# Mutating a nanobody against a Nitrospirota ATP-binding protein

The target is an ATP-binding protein from Nitrospirota, possibly just one domain of it.

Target sequence: MKETLLEIPSHPKYLSVVRSVIKKLCEIFNVEDSITEDLKLAVDEACTNIIRHAYRDDFTRKISIRLRVSRRRFQAIIEDDGEQTPEQALRGRDLDDVRPGGLGMHFIKKTFDEVRYERHKDINRLTLSREL

Starting nanobody, numbered sequentially along the chain: QVQLQESGGGLVQAGGSLRLSCVASGRISPYTRMVWFRQAPGKERKFVAAILGRITDYAESVKGRFTISRDNAKNTVHLQMNSLKPEDTAVYYCHSFDRSSLAEYWGKGTQVTVSS

Co-folded model of the target and the binder:
């Protein structure tokens, strides 16, 4: 499978690099602009969750992002070596109970058809998949 | 850096409508999540609606009655509230989260009172 791999520092200023790569890959495969924006924003939410929760705002860490894009499918595989996300945060809470910090997963799940979170050894892996 | 100002609250009869506005005094990037929360007397602040890009989401209790929208040119987010019920009575707060700085901002709130 063909993929684009990037590794960014765990600082929010580098999220624009990820968004630019997603935009270019989506352009190559003629993904609709509105869908491309949805994908960029959802990956931003995922990376922000890692920075804030897995790394607790430690900006000296790394986030690994693998992007697999075709005309029919978008997949992002996002890895970190921070703290594991609790199961309840992954399922998303009832919106009647959600606080501002919990809204990111709701937007991720509205954007992607499949959201899978795994921990292997000390690596967290979030797999986000969507048909296009 | 960003200050949020809500307006449009007031007293309205059940079944009526109100349109809330939240104006930001600083630049809001298109990557900023904008959210409405509300707080009834003696209760916790509860989610109402959110917008990120073109994607919106709503608390179950307001689906079909409330619509969130965003005017990026005017740095404004709106909440159109239709078919209002007494249980919608609350102070409504605008919230923004800027991912580029990881900063959260809250407005001062606007009172909505729905009478029977």
């Amino acid at each position: 499978m063909k993929e684009t791999l990037l590794e960014i520092p765990s600082h929010p200023k580098y999220l624009s690099v990820v968004r630019s790569v997603i935009k270019k890959l989506c352009e190559i495969f003629n993904v609709e602009d509105s869908i491309t924006e949805d994908l960029k924003l959802a990956v931003d939410e995922a990376c922000t969750n890692i920075i804030r929760h897995a790394y607790r705002d430690d900006f000296t860490r790394k986030i690994s992002i693998r992007l697999r894009v075709s005309r029919r499918r978008f997949q992002a595989i996002i890895e970190d070596d921070g703290e594991q996300t609790p199961e309840q945060a992954l399922r998303g809470r009832d919106l009647d109970d959600v606080r501002p910090g919990g809204l990111g997963m709701h937007f991720i799940k509205k954007t992607f058809d499949e959201v899978r979170y795994e921990r292997h050894k000390d690596i967290n892996r979030l797999t986000l998949s969507r048909e296009l | 850096q960003v200050q949020l100002q809500e307006s449009g609250g007031g007293l309205v009869q059940a079944g009526g409508s109100l349109r809330l506005s939240c104006v930001a005094s600083g630049r809001i990037s298109p990557y900023t999540r904008m959210v409405w929360f509300r707080q009834a007397p003696g209760k916790e602040r509860k989610f109402v609606a959110a917008i990120l890009g073109r994607i919106t989401d709503y608390a179950e209790s307001v689906k079909g009655r409330f619509t969130i929208s965003r005017d990026n040119a005017k740095n404004t987010v709106h909440l159109q509230m239709n078919s209002l019920k007494p249980e919608d009575t609350a102070v409504y707060y605008c919230h923004s989260f800027d991912r580029s700085s990881l900063a959260e901002y809250w407005g001062k709130g606007t009172q909505v009172t729905v009478s029977s």

Every structure and binding outcome here was computed, and none was measured.

1. Leu52Ile/Tyr58Trp lowered predicted affinity relative to the starting design. In the binder's CDR2, Leu52 had rested against the target's Leu41, Glu45 and Phe107. Isoleucine, which branches closer to the backbone, kept the hydrophobic partners but lost Glu45. Position 58 only grazed the target's Leu95 with either ring, and the binder's Asp57 gained a hydrogen bond to the target's His106. The poorer fit at 52 was the likelier cause, though the mutations were not tested separately.

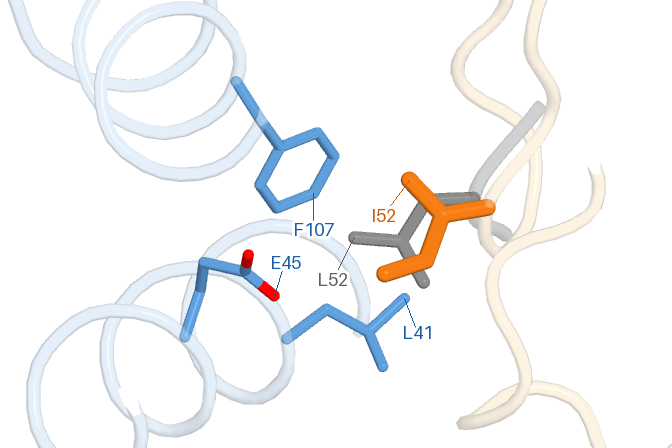
Leu52Ile beside the target's Leu41, Glu45 and Phe107, with the old side chain in gray, the new one in orange and target residues in blue. Only one of the repeated predictions is pictured each time, with dashes for its possible hydrogen bonds; the text follows the consensus of the predictions, so the two can differ.

2. As modelled, Pro30Asp/Leu52Arg was a large loss for binding. Arg52 kept the leucine's contacts and added salt bridges to the target's Asp44 and Glu45, while position 30 in CDR1 remained at the fringe. However, the binder's Arg33 lost its hydrogen bond to the backbone of target Pro100, and its His95 came off that proline. Burying a charge beside the target's Leu41 and Phe107 may have cost more than the salt bridges repaid, or removing the proline may have loosened CDR1.

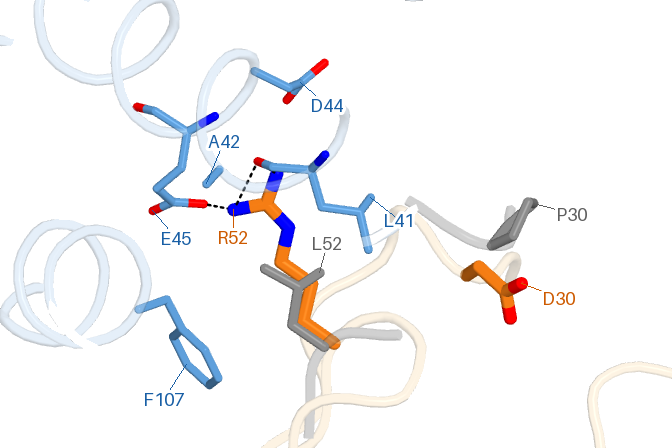
Leu52Arg and Pro30Asp, with the target's Leu41, Ala42, Asp44, Glu45 and Phe107.

3. With Tyr58Arg, predicted binding stayed about where it was. Like the tyrosine, the arginine merely brushed the target's Leu95, which suggested that this CDR2 position contributed little. A salt bridge from the binder's framework Lys46 to the target's Asp97 disappeared at no evident cost. The starting design remained the running best.

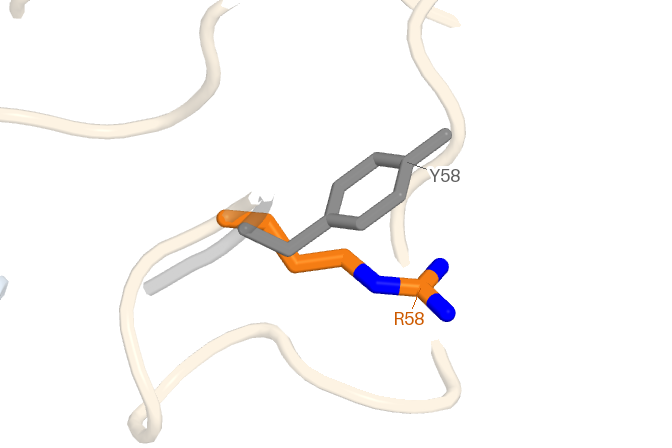
Tyr58Arg, with no target residue near enough to be drawn.

4. Arg33Lys/Ser100Thr came back with predicted affinity down. The binder's Arg33, in CDR1, had formed a salt bridge with the target's Glu45, lain against Leu103 and Phe107, and donated a hydrogen bond to the backbone of Pro100. Lysine kept all but the hydrogen bond, and the binder's Leu52 also slipped off Glu45. Since position 100 in CDR3 hardly touched the target before or after, the loss probably came from giving up arginine's longer reach and broad, flat head group.

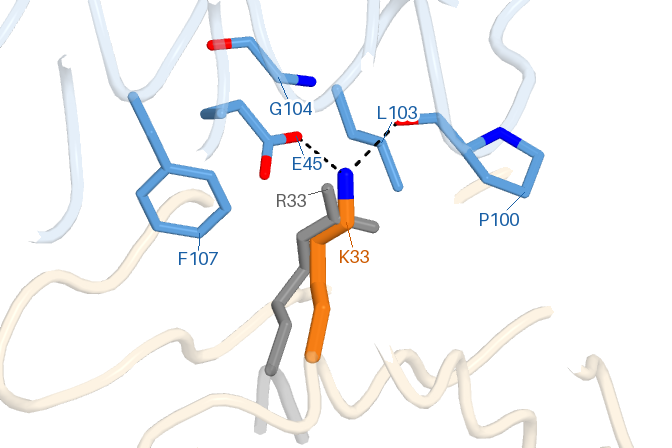
Arg33Lys among the target's Glu45, Pro100, Leu103, Gly104 and Phe107.

5. The computed verdict on Arg99Leu was improved binding. In the binder's CDR3, Arg99 had lain against the target's Asp44 and Glu45, forming a salt bridge with the latter. Leucine gave up that bridge but stayed against both residues, and added packing and a backbone hydrogen bond with the target's Thr48. Elsewhere, the binder's Glu44 gained a salt bridge to the target's own Arg99. With binder Arg33 already pairing with Glu45, close packing may have been worth more here than another charge. This variant became the running best.

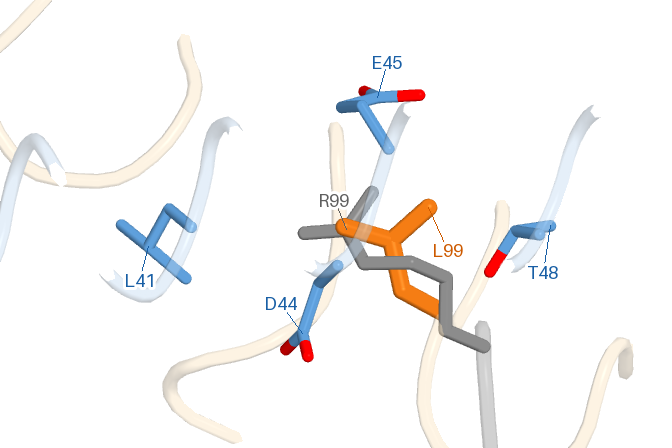
Arg99Leu against the target's Leu41, Asp44, Glu45 and Thr48.

6. Binding after Ile51Leu/Gly53Ile was predicted to be much weaker. Both CDR2 positions had been marginal to the interface. Ile53 now pressed on the target's Leu41, but Leu51 made no lasting contact, and the binder's Ala50 and Leu52 lost the target's Phe107 and Glu45, respectively. Glycine allows backbone angles that isoleucine resists, so the loop may have been distorted, although either mutation could have been responsible.

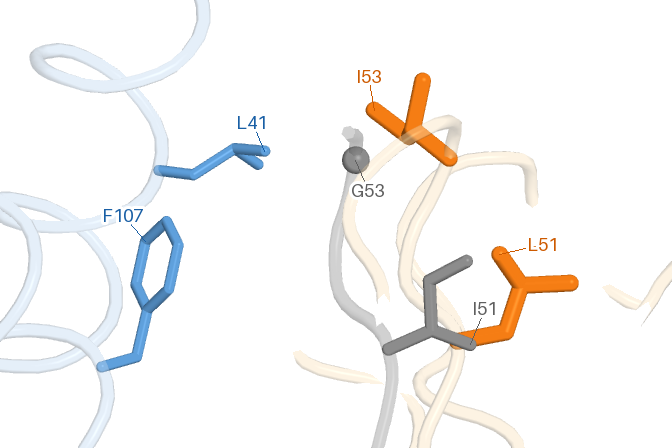
Gly53Ile and Ile51Leu, with the target's Leu41 and Phe107.

7. Asp57Ala/Leu99Arg retained roughly the predicted affinity of the running best. In CDR2, alanine removed the salt bridge between the binder's Asp57 and the target's Lys110, leaving only glancing contacts. The restored Arg99 paired with the target's Glu45 again and hydrogen-bonded to Thr48. Arginine had previously done worse than leucine here, so the tie hinted that the charge at 57 was dispensable, and perhaps a burden. Leu99 stayed in the running best.

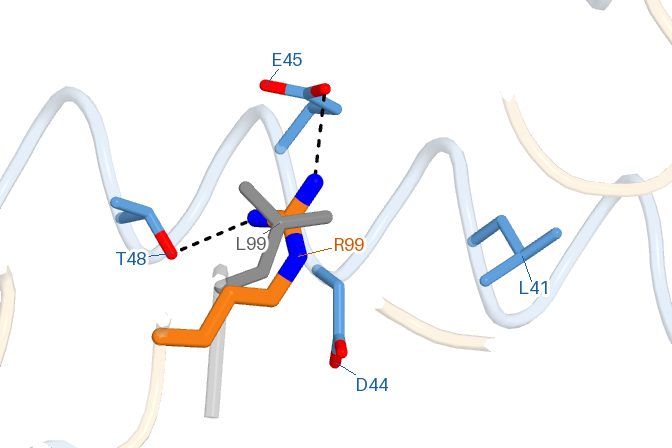
Leu99Arg beside the target's Leu41, Asp44, Glu45 and Thr48.

8. By the prediction, Arg33Lys/Phe97Trp was a major setback for binding. Lys33 held on to the target's Glu45 and Phe107 but lost Leu103. In CDR3, Trp97 kept the phenylalanine's contacts with the target's Thr48 and Arg52 and also reached Gly101. Meanwhile, the binder's framework salt bridges from Glu44 and Lys46 broke, and its Leu52 left Glu45. A shorter side chain at 33 and a bulkier ring at 97 may together have shifted how the nanobody sat.

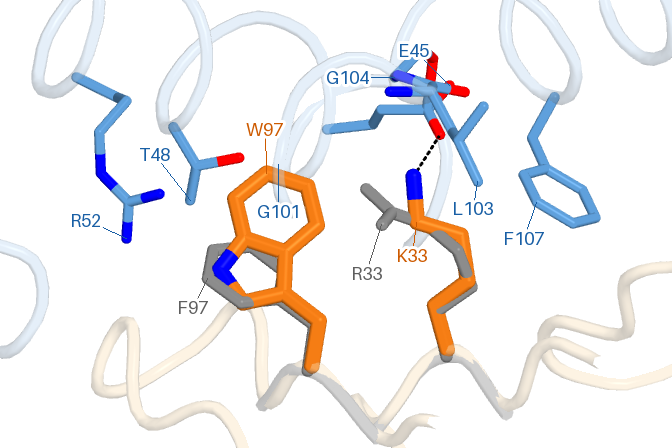
Arg33Lys and Phe97Trp, with the target's Glu45, Thr48, Arg52, Gly101, Leu103, Gly104 and Phe107.

9. Making Tyr31Phe/Arg33Lys sent predicted binding down. In CDR1, Tyr31 had touched the target's Arg19 and Leu41, whereas phenylalanine kept only Arg19. Lys33 again lost the target's Leu103, as did the binder's Val35, and the same framework salt bridges broke. Lysine at 33 had now done worse alongside three different mutations, suggesting that positive charge alone could not replace the arginine.

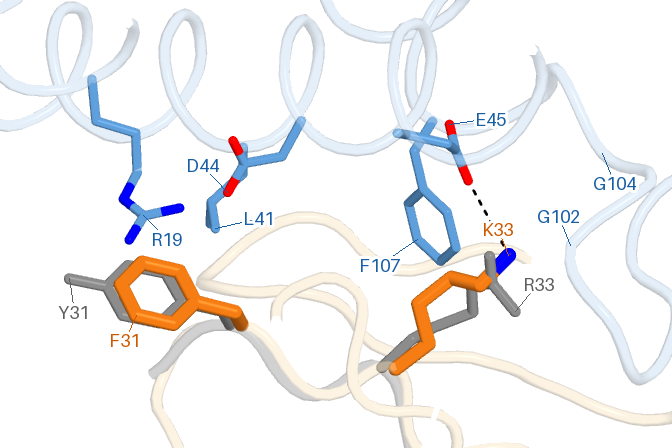
Arg33Lys and Tyr31Phe, with the target's Arg19, Leu41, Asp44, Glu45, Gly102, Gly104 and Phe107.

10. Leu52Phe/Ile55Val showed a drop in computed affinity. Phe52 touched the same target residues as leucine, so its extra bulk brought no new partner. The shorter Val55, also in CDR2, stayed on the target's Phe107 and Lys110 but no longer reached Asp38. In CDR3, the binder's Leu99 lost its hydrogen bond to the target's Thr48, and its Leu102 stopped packing there. Either crowding at 52 or a gap at 55 could have explained the result.

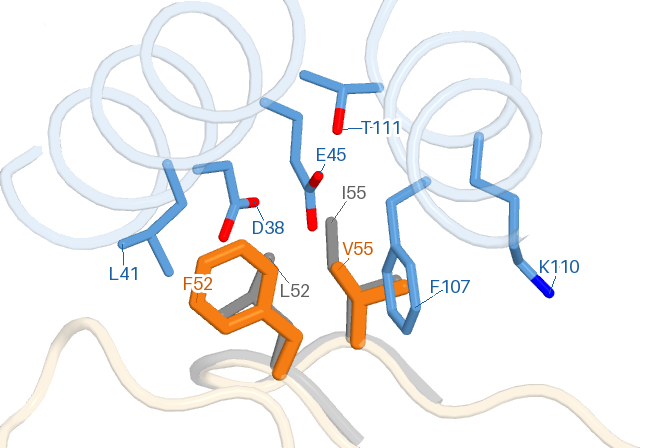
Ile55Val and Leu52Phe, with the target's Asp38, Leu41, Glu45, Phe107, Lys110 and Thr111.

11. The modelled verdict on Ser101Met/Leu102Arg was sharply reduced binding. The binder's Leu102 had nestled among the target's Pro12, Thr48, Arg52 and Phe59. Arginine gained a salt bridge to the target's Asp57 but let go of Thr48 and Arg52, and Met101 found no stable partner. The binder's Phe97 and Leu99 lost contacts with Thr48 too. A positive charge probably suited this partly hydrophobic site poorly, especially beside a target arginine, though Met101 may have contributed.

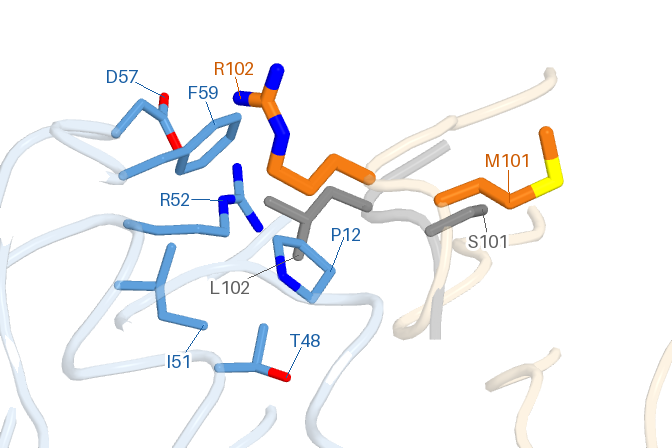
Leu102Arg and Ser101Met, with the target's Pro12, Thr48, Ile51, Arg52, Asp57 and Phe59.

12. After Arg33Gly/Phe97His, binding was expected to be far weaker. Glycine erased both the salt bridge to the target's Glu45 and the packing on Leu103 and Phe107. The smaller, more polar His97 only skimmed Thr48 and Arg52, where phenylalanine had packed. The binder's Glu104 gained a salt bridge to the target's Arg52, which apparently did little to offset hollowing out the middle of the interface.

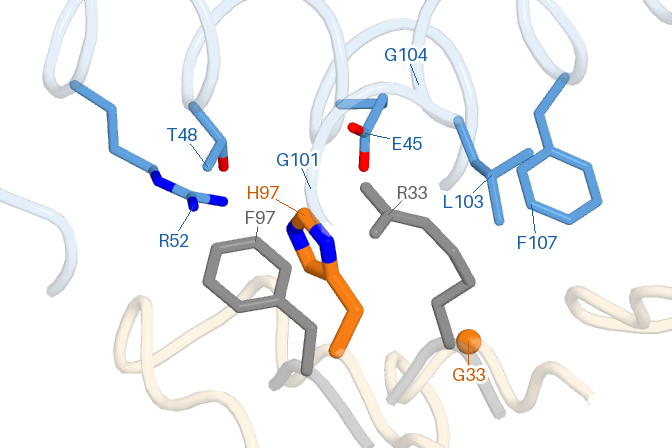
Phe97His and Arg33Gly, with the target's Glu45, Thr48, Arg52, Gly101, Leu103, Gly104 and Phe107.

13. Val35Ile/Leu52Ile diminished predicted affinity versus the running best. Ile35 in CDR1 touched the target's Leu103 just as valine had, while Ile52 again missed Glu45. The binder's framework Phe37 moved from the target's Pro100 to Val98, and the salt bridges from binder Glu44 and Lys46 were lost. The repeated result with isoleucine supported the idea that leucine's shape mattered at 52.

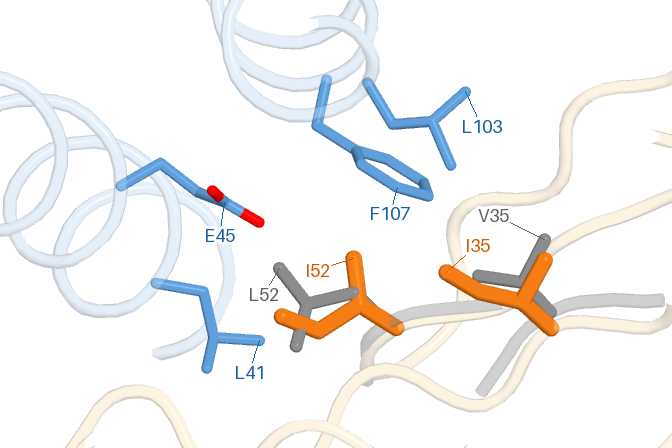
Leu52Ile and Val35Ile, with the target's Leu41, Glu45, Leu103 and Phe107.

14. As computed, Leu99Met/Leu102Phe was a gain for binding. Met99 stayed against the target's Asp44 and Glu45 but gave up the packing and hydrogen bond with Thr48. Phe102 kept the target's Pro12, Thr48, Arg52 and Phe59 and additionally reached Ile51. Fuller occupation of that site by an aromatic ring was a plausible explanation, but neither mutation was tested alone. Both entered the running best.

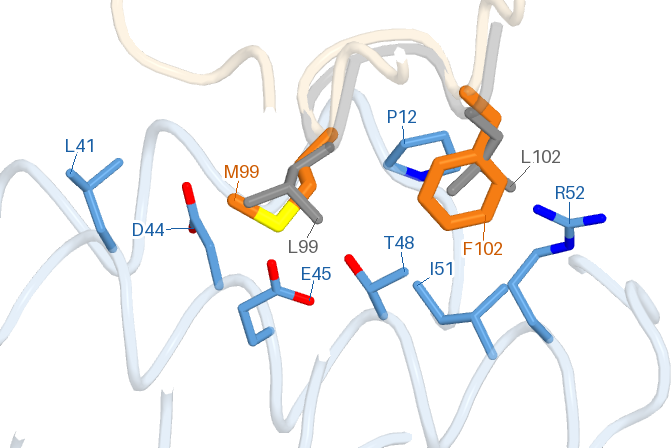
Leu102Phe and Leu99Met, with the target's Pro12, Leu41, Asp44, Glu45, Thr48, Ile51 and Arg52.

15. With Ile51Val/Arg54Ser, modelled binding went down. The binder's Arg54, in CDR2, had packed along the target's Ser34 and Asp38, with a hydrogen bond to the former and a salt bridge to the latter. Serine managed only a hydrogen bond to Asp38. Position 51 made little contact either way, so the lost reach and charge at 54 seemed the likelier cause.

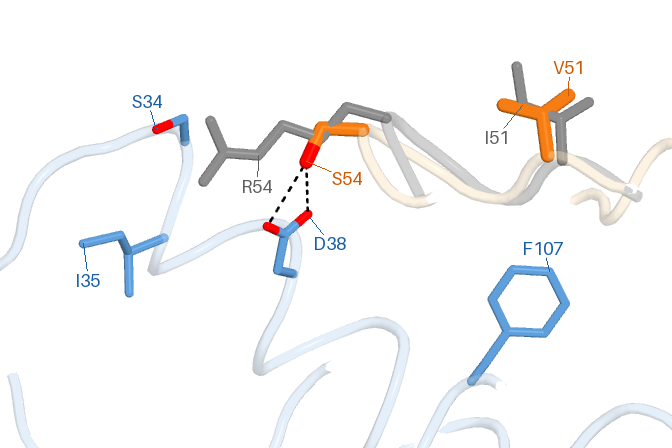
Arg54Ser and Ile51Val, with the target's Ser34, Ile35, Asp38 and Phe107.

16. Phe97Trp on its own registered a fall in predicted affinity. In the running best, the binder's Phe97 sat on the target's Thr48. Tryptophan leaned on the target's Arg52 instead, and the binder's Phe102 lost Phe59. The larger ring seemed to disturb the packing of CDR3, which may also have contributed to the loss in variant 8.

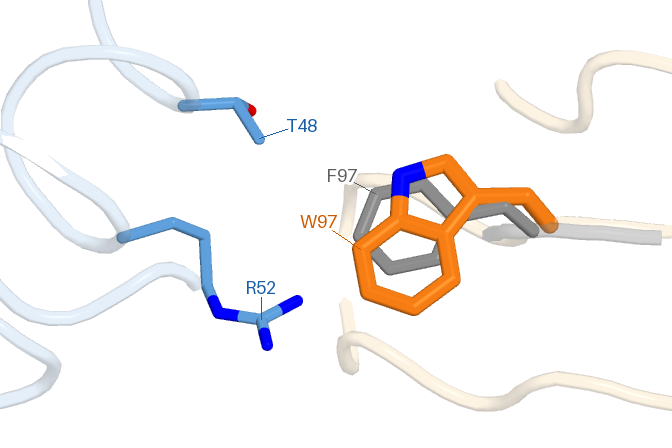
Phe97Trp beside the target's Thr48 and Arg52.

17. The predicted verdict on Tyr31Thr/Asp57Leu was stronger binding. Thr31 kept the target's Arg19 but lost Leu41. Leu57 gave up the aspartate's salt bridge to the target's Lys110 and its contact with Leu95, and packed against His106, Phe107 and Lys110. Aromatic rings and a lysine's long stem offer good surfaces for a nonpolar side chain. That reading fit the earlier tolerance of alanine at 57, although Thr31 may have shared the credit. Both mutations were carried forward.

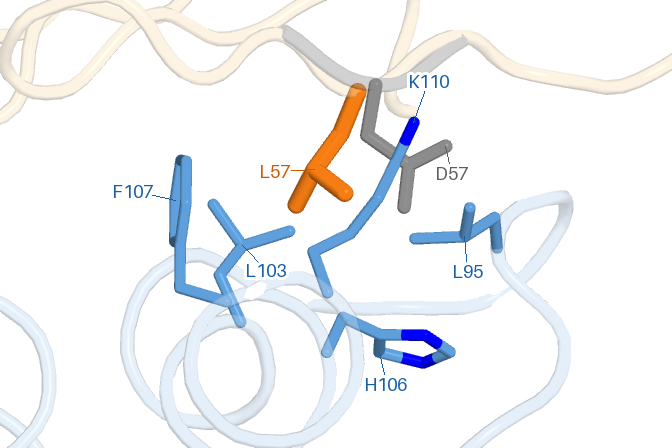
Asp57Leu, with the target's Leu95, Leu103, His106, Phe107 and Lys110.

18. Binding after Thr31Val was predicted to be about the same. Valine, similar in shape to threonine but lacking its hydroxyl, kept the target's Arg19 and regained Leu41. Neither the hydroxyl nor that contact seemed to matter much, and Thr31 stayed.

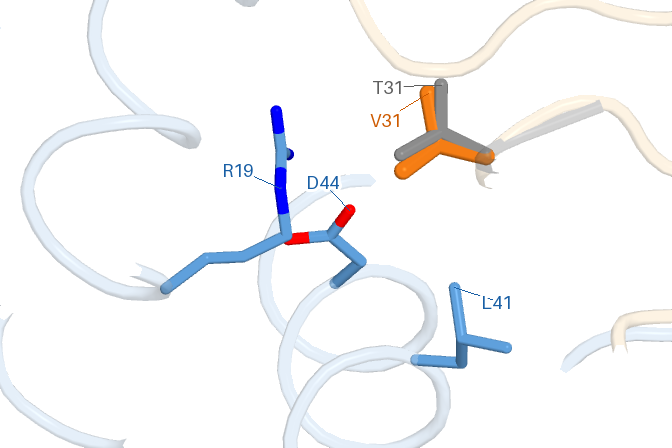
Thr31Val beside the target's Arg19, Leu41 and Asp44.

The best design overall was variant 17, which differed from the start by Tyr31Thr/Asp57Leu/Arg99Met/Leu102Phe. Its predicted binding was far better than the starting nanobody's, and its interface was modelled with confidence.

Final sequence: QVQLQESGGGLVQAGGSLRLSCVASGRISPTTRMVWFRQAPGKERKFVAAILGRITLYAESVKGRFTISRDNAKNTVHLQMNSLKPEDTAVYYCHSFDMSSFAEYWGKGTQVTVSS

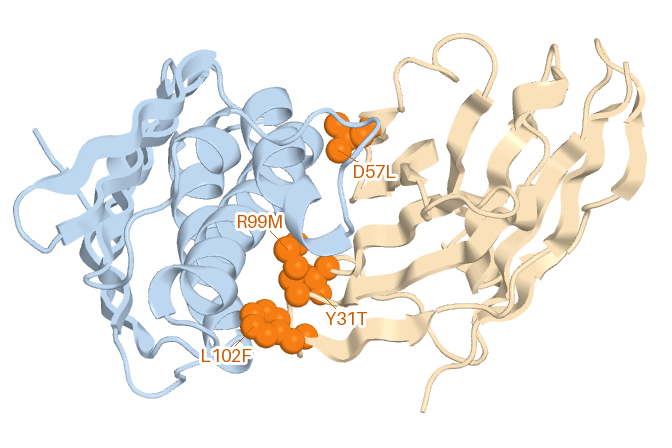
The whole final complex, with the target in pale blue, the binder in pale orange and side chains that differ from the start as orange spheres.

For this target, the predictions favored close nonpolar packing around a few well-placed charges. On the binder, they favored arginine at 33, pairing with the target's Glu45 while covering Leu103 and Phe107, and arginine at 54, facing Ser34 and Asp38. Binder Leu52, Ile55 and Leu57 supplied aliphatic cover around the target's Phe107. In CDR3, the preferred residues were phenylalanine at 97 on the target's Thr48, leucine or methionine at 99 along Asp44 and Glu45, and phenylalanine at 102 among Pro12, Ile51, Arg52 and Phe59. Binder Phe37, Phe47 and Trp106 lay against the target's loop from Leu95 to Pro100, but were never varied. Position 31 accepted threonine or valine, and 58 tolerated arginine.

The predictions argued against shortening the binder's Arg33 or Arg54, replacing Leu52, swapping Phe97 for tryptophan or histidine, or adding bulk at Gly53. Most of that evidence came from paired mutations, so the individual assignments remain inferences. Variants that put arginine at binder position 52 or 102 gained salt bridges yet had much weaker predicted binding, so the models favored keeping those positions hydrophobic.